The target is a putative uroporphyrin-III C-methyltransferase from Lactobacillales.

Target sequence: MTKIKLVRIYEHEQPAGYRILVDRLWPRGKSKKDANLDEWVKEIGPSTELRKWFNHDDTKYPEFRQKYIAELEHNPVTVSFVTRVKDELAKQDVLFLYGAKNKEHNQAVVLKEYVEQRL

Starting nanobody (VHH), numbered sequentially along the chain: QVQLVESGGGLVRTGGSLRLSCAASGSNSDDFNAKWYRQAPGLQREWIATIRNSGSTSYASSVEGRFTGSRENEETVYLYLNNLEPEDTAVYYCEVRIWSSFESYWGQGTQVTVSS

All structures and binding changes here are computed rather than measured, and reflect how a model judges each variant's predicted interface.

## Design 1: Positions 56, 100 and 102

The binder receives Ser56→Gly in CDR2, with Ser100→Gln and Phe102→His in CDR3, and ranks far below the starting nanobody, which remains the reference. In that reference, Phe102 lies against target Glu39, Val41, Ser80, Phe81 and Arg84, Ser56 hydrogen-bonds to target Asn36, and Ser100 only grazes target Trp40. The variant cannot be placed reliably on the target. A polar histidine may suit the partly hydrophobic patch poorly, but the three effects cannot be separated.

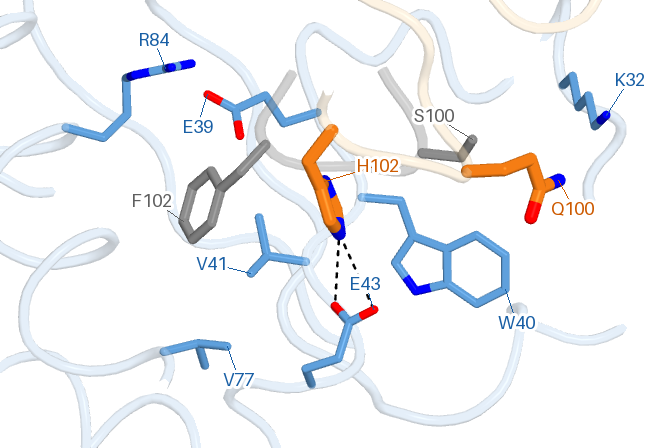
Phe102→His and Ser100→Gln, with old side chains in gray, new ones in orange, and target residues including Trp40, Val41 and Arg84 in blue. Here and below, any dashes link polar atoms that lie close in one sampled model; the discussion ignores those that don't recur across predictions.

## Design 2: Positions 33, 54 and 56

Asn33→Thr in CDR1, together with Ser54→Ala and Ser56→Lys in CDR2, is predicted to be advantageous. The hydrogen bond from position 33 moves along the target backbone from Leu37 to Asp38. Both serine hydrogen bonds to target Asn36 give way to packing: Ala54 rests against target Lys32 and Lys33, and Lys56 against Asn36. Binder Trp99 also trades its contact with target Trp26 for contacts with Asp38. No single substitution can be credited from this comparison, and all three pass into the new reference.

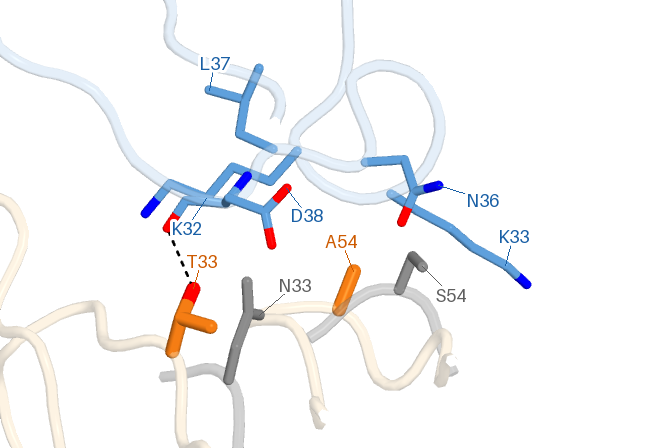
Ser54→Ala and Asn33→Thr beside target Lys32, Lys33, Asn36, Leu37 and Asp38.

## Design 3: Threonine at 104

Ser104→Thr in CDR3 is expected to reduce affinity and is not kept. Either hydroxyl forms a hydrogen bond with target Arg84. The added methyl group is accompanied by a closer approach of binder Lys35 to the like-charged target Lys91, but the contacts at position 104 itself do not explain the loss.

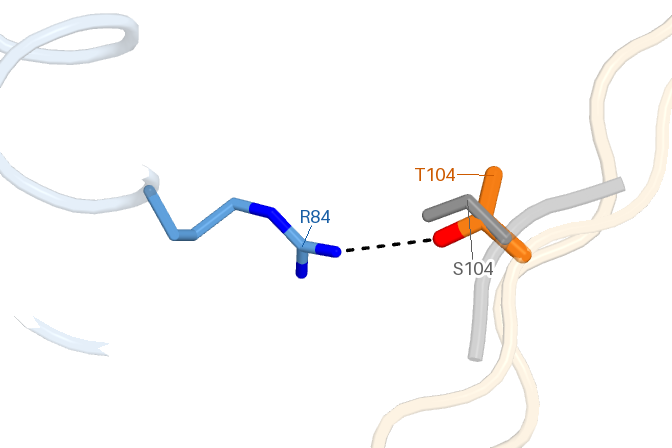
Ser104→Thr beside target Arg84.

## Design 4: Serine at 97

With Arg97→Ser in CDR3, the design ranks lower than the reference. Arginine hydrogen-bonds to target Tyr18, forms a salt bridge with Glu88, and lies against Arg84 despite their shared positive charge. The short serine retains only a marginal contact with Arg84. Binder Lys35 takes up a salt bridge with Glu88, apparently without making up the difference, and Arg97 stays.

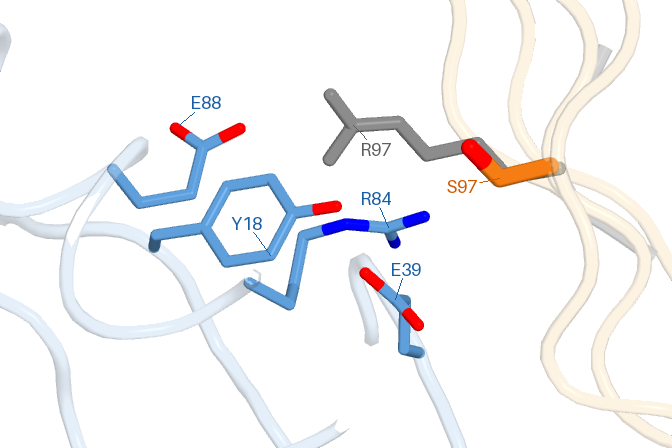
Arg97→Ser among target Tyr18, Glu39, Arg84 and Glu88.

## Design 5: Lysine at 97

The predicted effect of Arg97→Lys is strongly negative. Although the charge is preserved, no dependable binding geometry emerges. Lysine ends in a compact ammonium group, whereas arginine's flat guanidinium donates hydrogen bonds in several directions, which may be what allows it to engage target Tyr18 and Glu88 together. Charge alone seems insufficient, and the reference is unchanged.

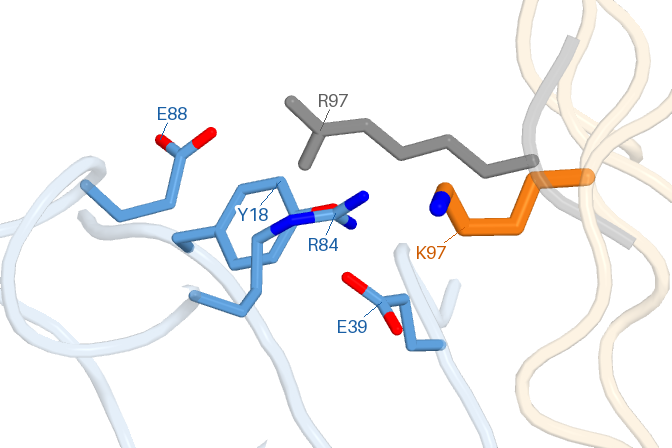
Arg97→Lys with target Tyr18, Glu39, Arg84 and Glu88.

## Design 6: Aspartate at 97

Reversing the charge with Arg97→Asp is predicted to be severely damaging, so arginine is again retained. An acid might seem a good partner for target Arg84 and Lys91, but Glu88 belongs to the same site. Aspartate would probably forfeit the salt bridge and fall short of target Tyr18. This remains an inference, since the modelled complex is too uncertain to show new contacts.

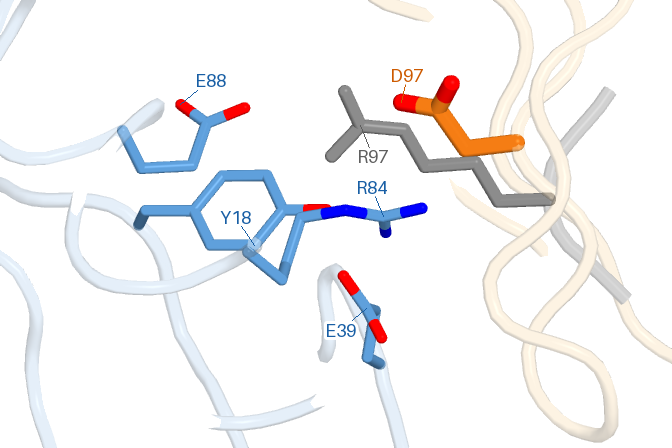
Arg97→Asp with target Tyr18, Glu39, Arg84 and Glu88.

## Design 7: Glycine at 100

Ser100→Gly in CDR3 is expected to enhance affinity greatly. Serine only brushes target Glu43, whereas glycine makes a main-chain hydrogen bond with the backbone of target Trp40. Glycine can adopt backbone angles that are costly for other residues, and this freedom plausibly lets the two loops pair. The gain comes despite the loss of the bond between binder Ser104 and target Arg84. This design becomes the reference.

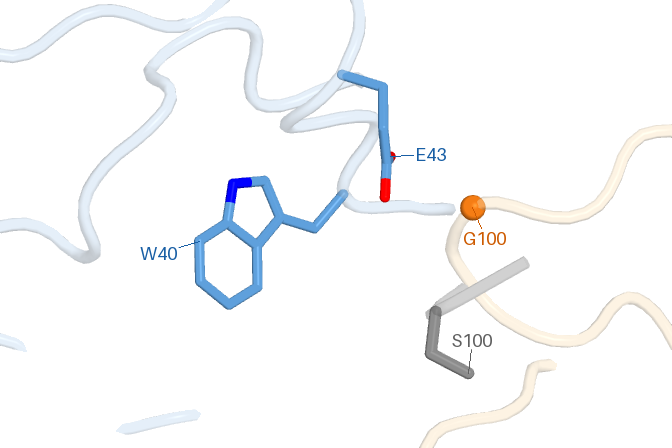
Ser100→Gly near target Trp40 and Glu43.

## Design 8: Tryptophan at 33

Thr33→Trp in CDR1 ranks far lower and is discarded. Threonine sits close enough to the target to hydrogen-bond with the backbone of Asp38, while the tryptophan variant yields no credible complex. A bulky indole probably cannot reproduce that bond, and may hold the two surfaces apart.

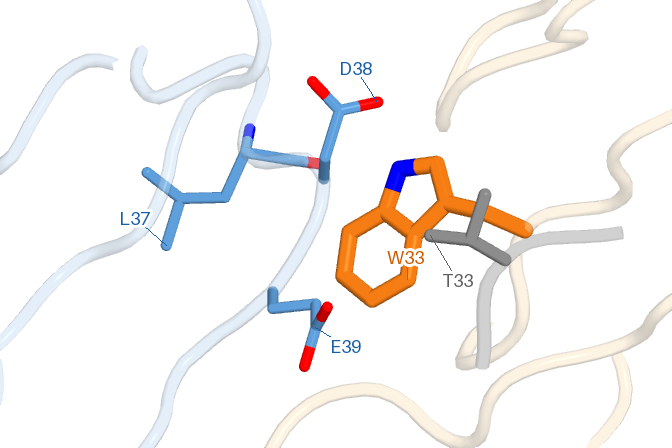
Thr33→Trp beside target Leu37, Asp38 and Glu39.

## Design 9: Positions 52, 56 and 99

Combining Arg52→Asn and Lys56→Ala in CDR2 with Trp99→Asn in CDR3 has a negative predicted effect. Asn52 still touches target Leu37 and Asp38 and hydrogen-bonds to Asn36, but the salt bridge with Asp38 is gone. Ala56 scarcely reaches Asn36. Asn99 bonds to the backbone of target Trp40, replacing the indole's broad coverage of Leu37 through Trp40. The new polar contacts seem not to repay the lost packing and charge pairing, although the cost cannot be assigned to one substitution. None is carried forward.

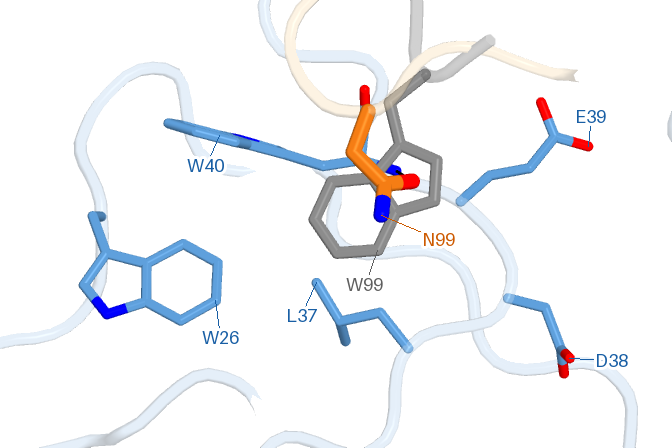
Trp99→Asn with target Trp26 and the stretch from Leu37 to Trp40.

## Design 10: Methionine at 97

Arg97→Met is expected to reduce affinity sharply. Methionine is long enough to lean on target Glu39, but it replaces neither the hydrogen bond to Tyr18 nor the salt bridge to Glu88. Binder Lys35 picks up both partners, while Trp99 loses packing against target Asp38 and Glu39. Satisfying the same target groups from another position apparently does not give an equivalent fit. The reference keeps Arg97.

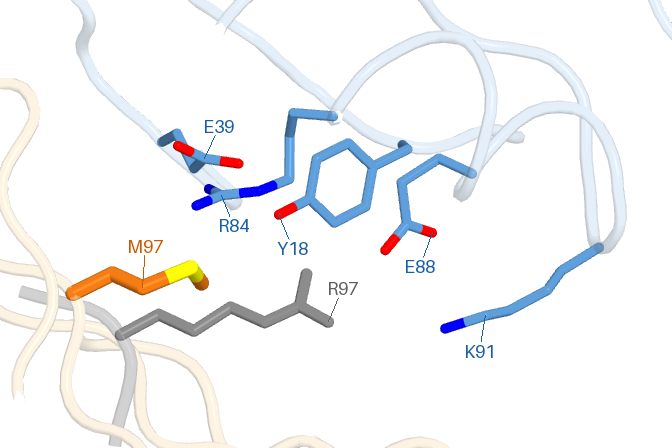
Arg97→Met among target Tyr18, Glu39, Arg84, Glu88 and Lys91.

## Design 11: Asparagine at 33

Thr33→Asn restores the starting residue, and the design ranks far below the reference. The hydrogen bond to the backbone of target Asp38 survives, but other contacts lapse: binder Arg52 with target Leu37, binder Ala54 with target Lys32, and the salt bridge from binder Arg97 to target Glu88. The compact, branched threonine may therefore help seat the surrounding interface. This single reversion shows that Thr33, which is retained, matters in its own right in the present background.

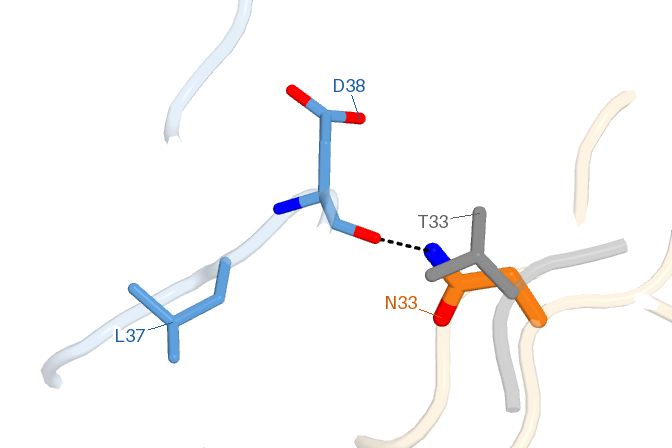
Thr33→Asn beside target Leu37 and Asp38.

## Design 12: Positions 55, 97 and 102

Gly55→Thr in CDR2, with Arg97→Lys and Phe102→Asp in CDR3, is predicted to be highly damaging, and the reference stands. Gly55 lies at the fringe of target Lys33 and Asn36, and the variant's own contacts cannot be assigned with confidence. Lys97 has already fared badly alone and could account for the result. Aspartate at 102 probably adds a penalty by bringing a charge to target Val41, Val77 and Phe81.

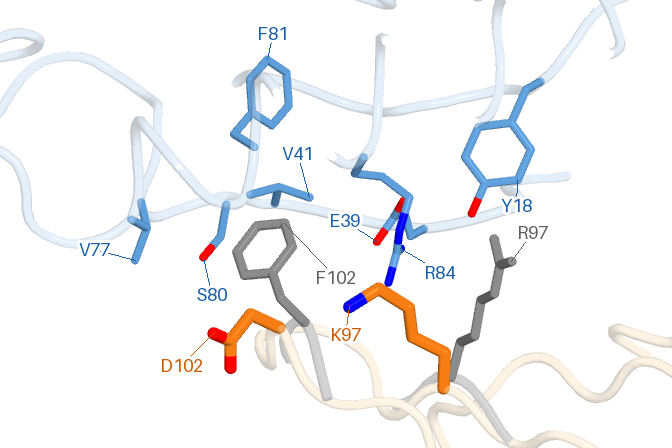
Phe102→Asp and Arg97→Lys, overlaid on the reference pose, with target residues including Tyr18, Val41, Phe81 and Arg84.

## Design 13: Glycine at 102

Removing the ring through Phe102→Gly has a large negative predicted effect. Packing against target Val41, Val77, Ser80, Phe81 and Arg84 is replaced by a hydrogen bond from the glycine backbone to Arg84. Binder Arg52 and Ala54 also lose packing over in CDR2. The side chain at 102 thus appears to act as a hydrophobic anchor for the wider interface, and glycine is not adopted.

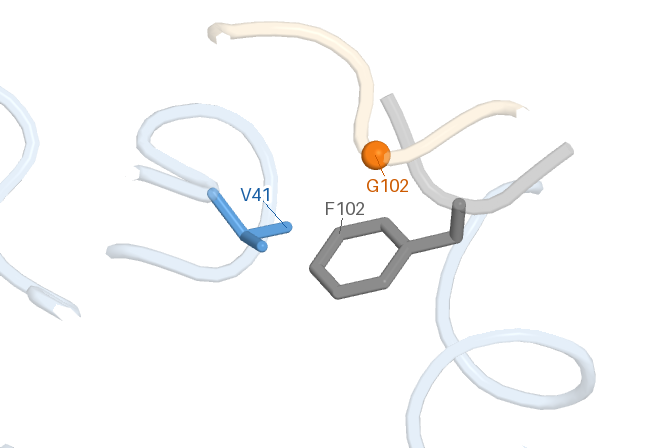
Phe102→Gly near target Val41, with the reference binder overlaid on the new pose.

## Design 14: Valine at 100

The design carrying Gly100→Val ranks much lower. The backbone pairing with target Trp40 disappears, leaving only glancing contacts with Trp40 and Lys42. Valine's branched side chain restricts the main chain, and serine also lacks this bond. Both observations suggest that the position needs glycine's flexibility or small size, and Gly100 stays.

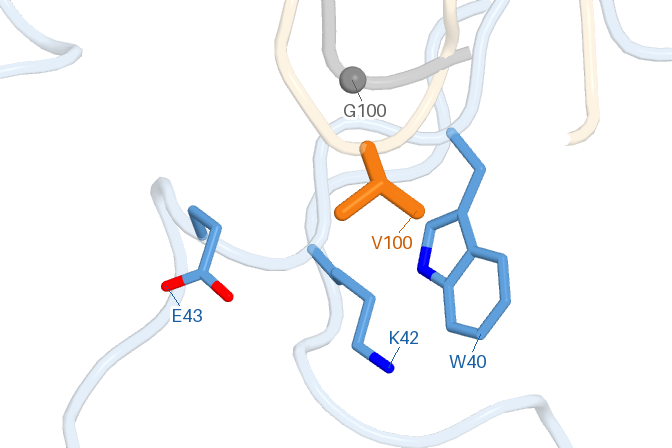
Gly100→Val near target Trp40, Lys42 and Glu43.

## Design 15: Positions 52, 54 and 97

Arg52→Val and Ala54→Glu in CDR2, with Arg97→Gln in CDR3, are expected to reduce affinity substantially. The binder shifts on the target, and both arginine salt bridges, to target Asp38 and Glu88, are lost. Val52 and Glu54 make little contact, the latter forming no salt bridge with nearby target Lys33, while Gln97 hydrogen-bonds to target Arg84. Binder Lys56 now pairs with Asp38 but also approaches the like-charged target Arg19. The individual effects are entangled, and the whole set is dropped.

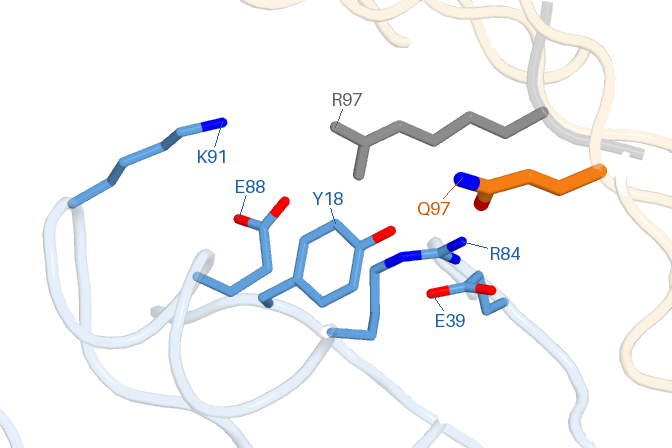
Arg97→Gln among target Tyr18, Glu39, Arg84, Glu88 and Lys91.

## Design 16: Methionine at 102

Phe102→Met ranks higher and gives the new reference. Methionine covers the same target residues as phenylalanine: Val41, Val77, Ser80, Phe81 and Arg84. An aromatic ring is therefore dispensable, and a flexible nonpolar chain may settle more comfortably between the target's loop and helix. Elsewhere, binder Thr33 adds a hydrogen bond to the backbone of target Leu37, and binder Arg97 meets target Glu39 and is no longer close to Lys91. Binder Trp99 gives up its contacts with target Asp38.

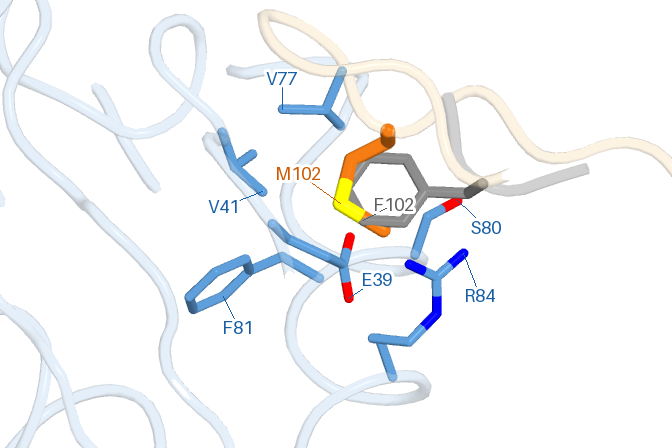
Phe102→Met with target Glu39, Val41, Val77, Ser80, Phe81 and Arg84.

## Design 17: Glutamine at 101

For Ser101→Gln in CDR3, the predicted effect is strongly negative. The serine main chain hydrogen-bonds to the backbone of target Trp40, whereas glutamine makes only faint contact with that residue. Since both have the same backbone groups, the longer side chain probably acts by disturbing the loop's position. Ser101 is retained.

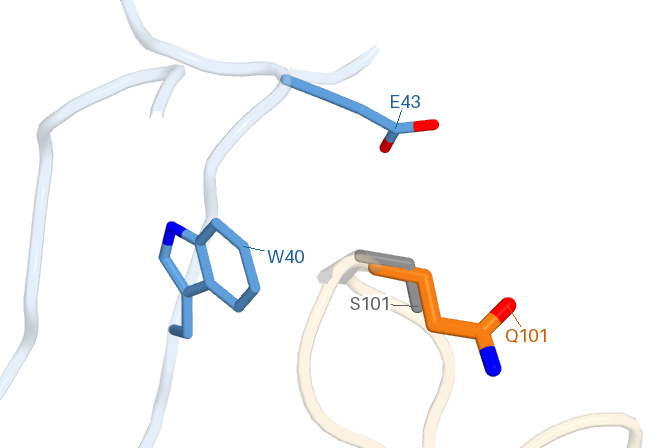
Ser101→Gln near target Trp40 and Glu43.

## What the predictions favor

Design 16 is the best overall. It carries Asn33→Thr, Ser54→Ala, Ser56→Lys, Ser100→Gly and Phe102→Met, ranks far above the starting nanobody, and has a confidently predicted interface.

Its sequence: QVQLVESGGGLVRTGGSLRLSCAASGSNSDDFTAKWYRQAPGLQREWIATIRNAGKTSYASSVEGRFTGSRENEETVYLYLNNLEPEDTAVYYCEVRIWGSMESYWGQGTQVTVSS

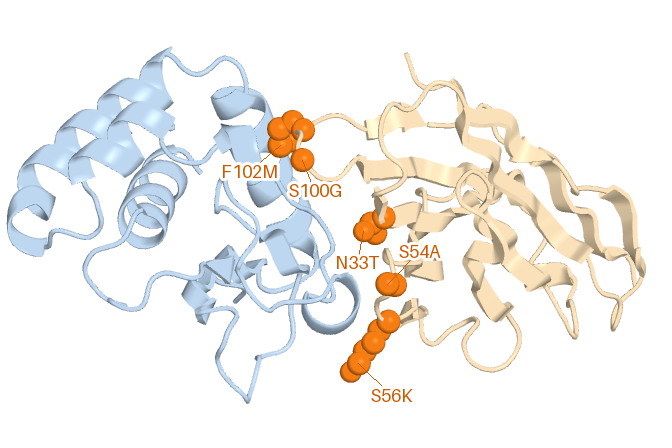
The final complex, with the target in pale blue, the binder in pale orange, and side chains that differ from the start as orange spheres.

The predictions favor a binder that follows the backbone of the target loop from Asn36 to Val41 closely. Threonine at binder position 33 bonds to the main chain of target Leu37 and Asp38, while glycine at 100 and a small serine at 101 pair with that of Trp40. Around them, binder Trp99 supplies broad packing, Arg52 a salt bridge to target Asp38, and Ala54 and Lys56 contacts with target Lys32, Lys33 and Asn36. These four binder positions are varied only in combinations, so their individual needs are less certain.

Two further positions reach the target helix. Binder position 102 favors a sizeable nonpolar side chain against target Val41, Val77 and Phe81, with methionine ahead of phenylalanine. Position 97 favors arginine, which links target Tyr18, Glu39 and Glu88 and outranks every replacement tried, including lysine.

The changes predicted to weaken binding, and so best avoided, are replacing Arg97, removing the hydrophobic side chain at 102, and enlarging the small residues at 33, 100, 101 or 104, even when the replacement can still form a hydrogen bond.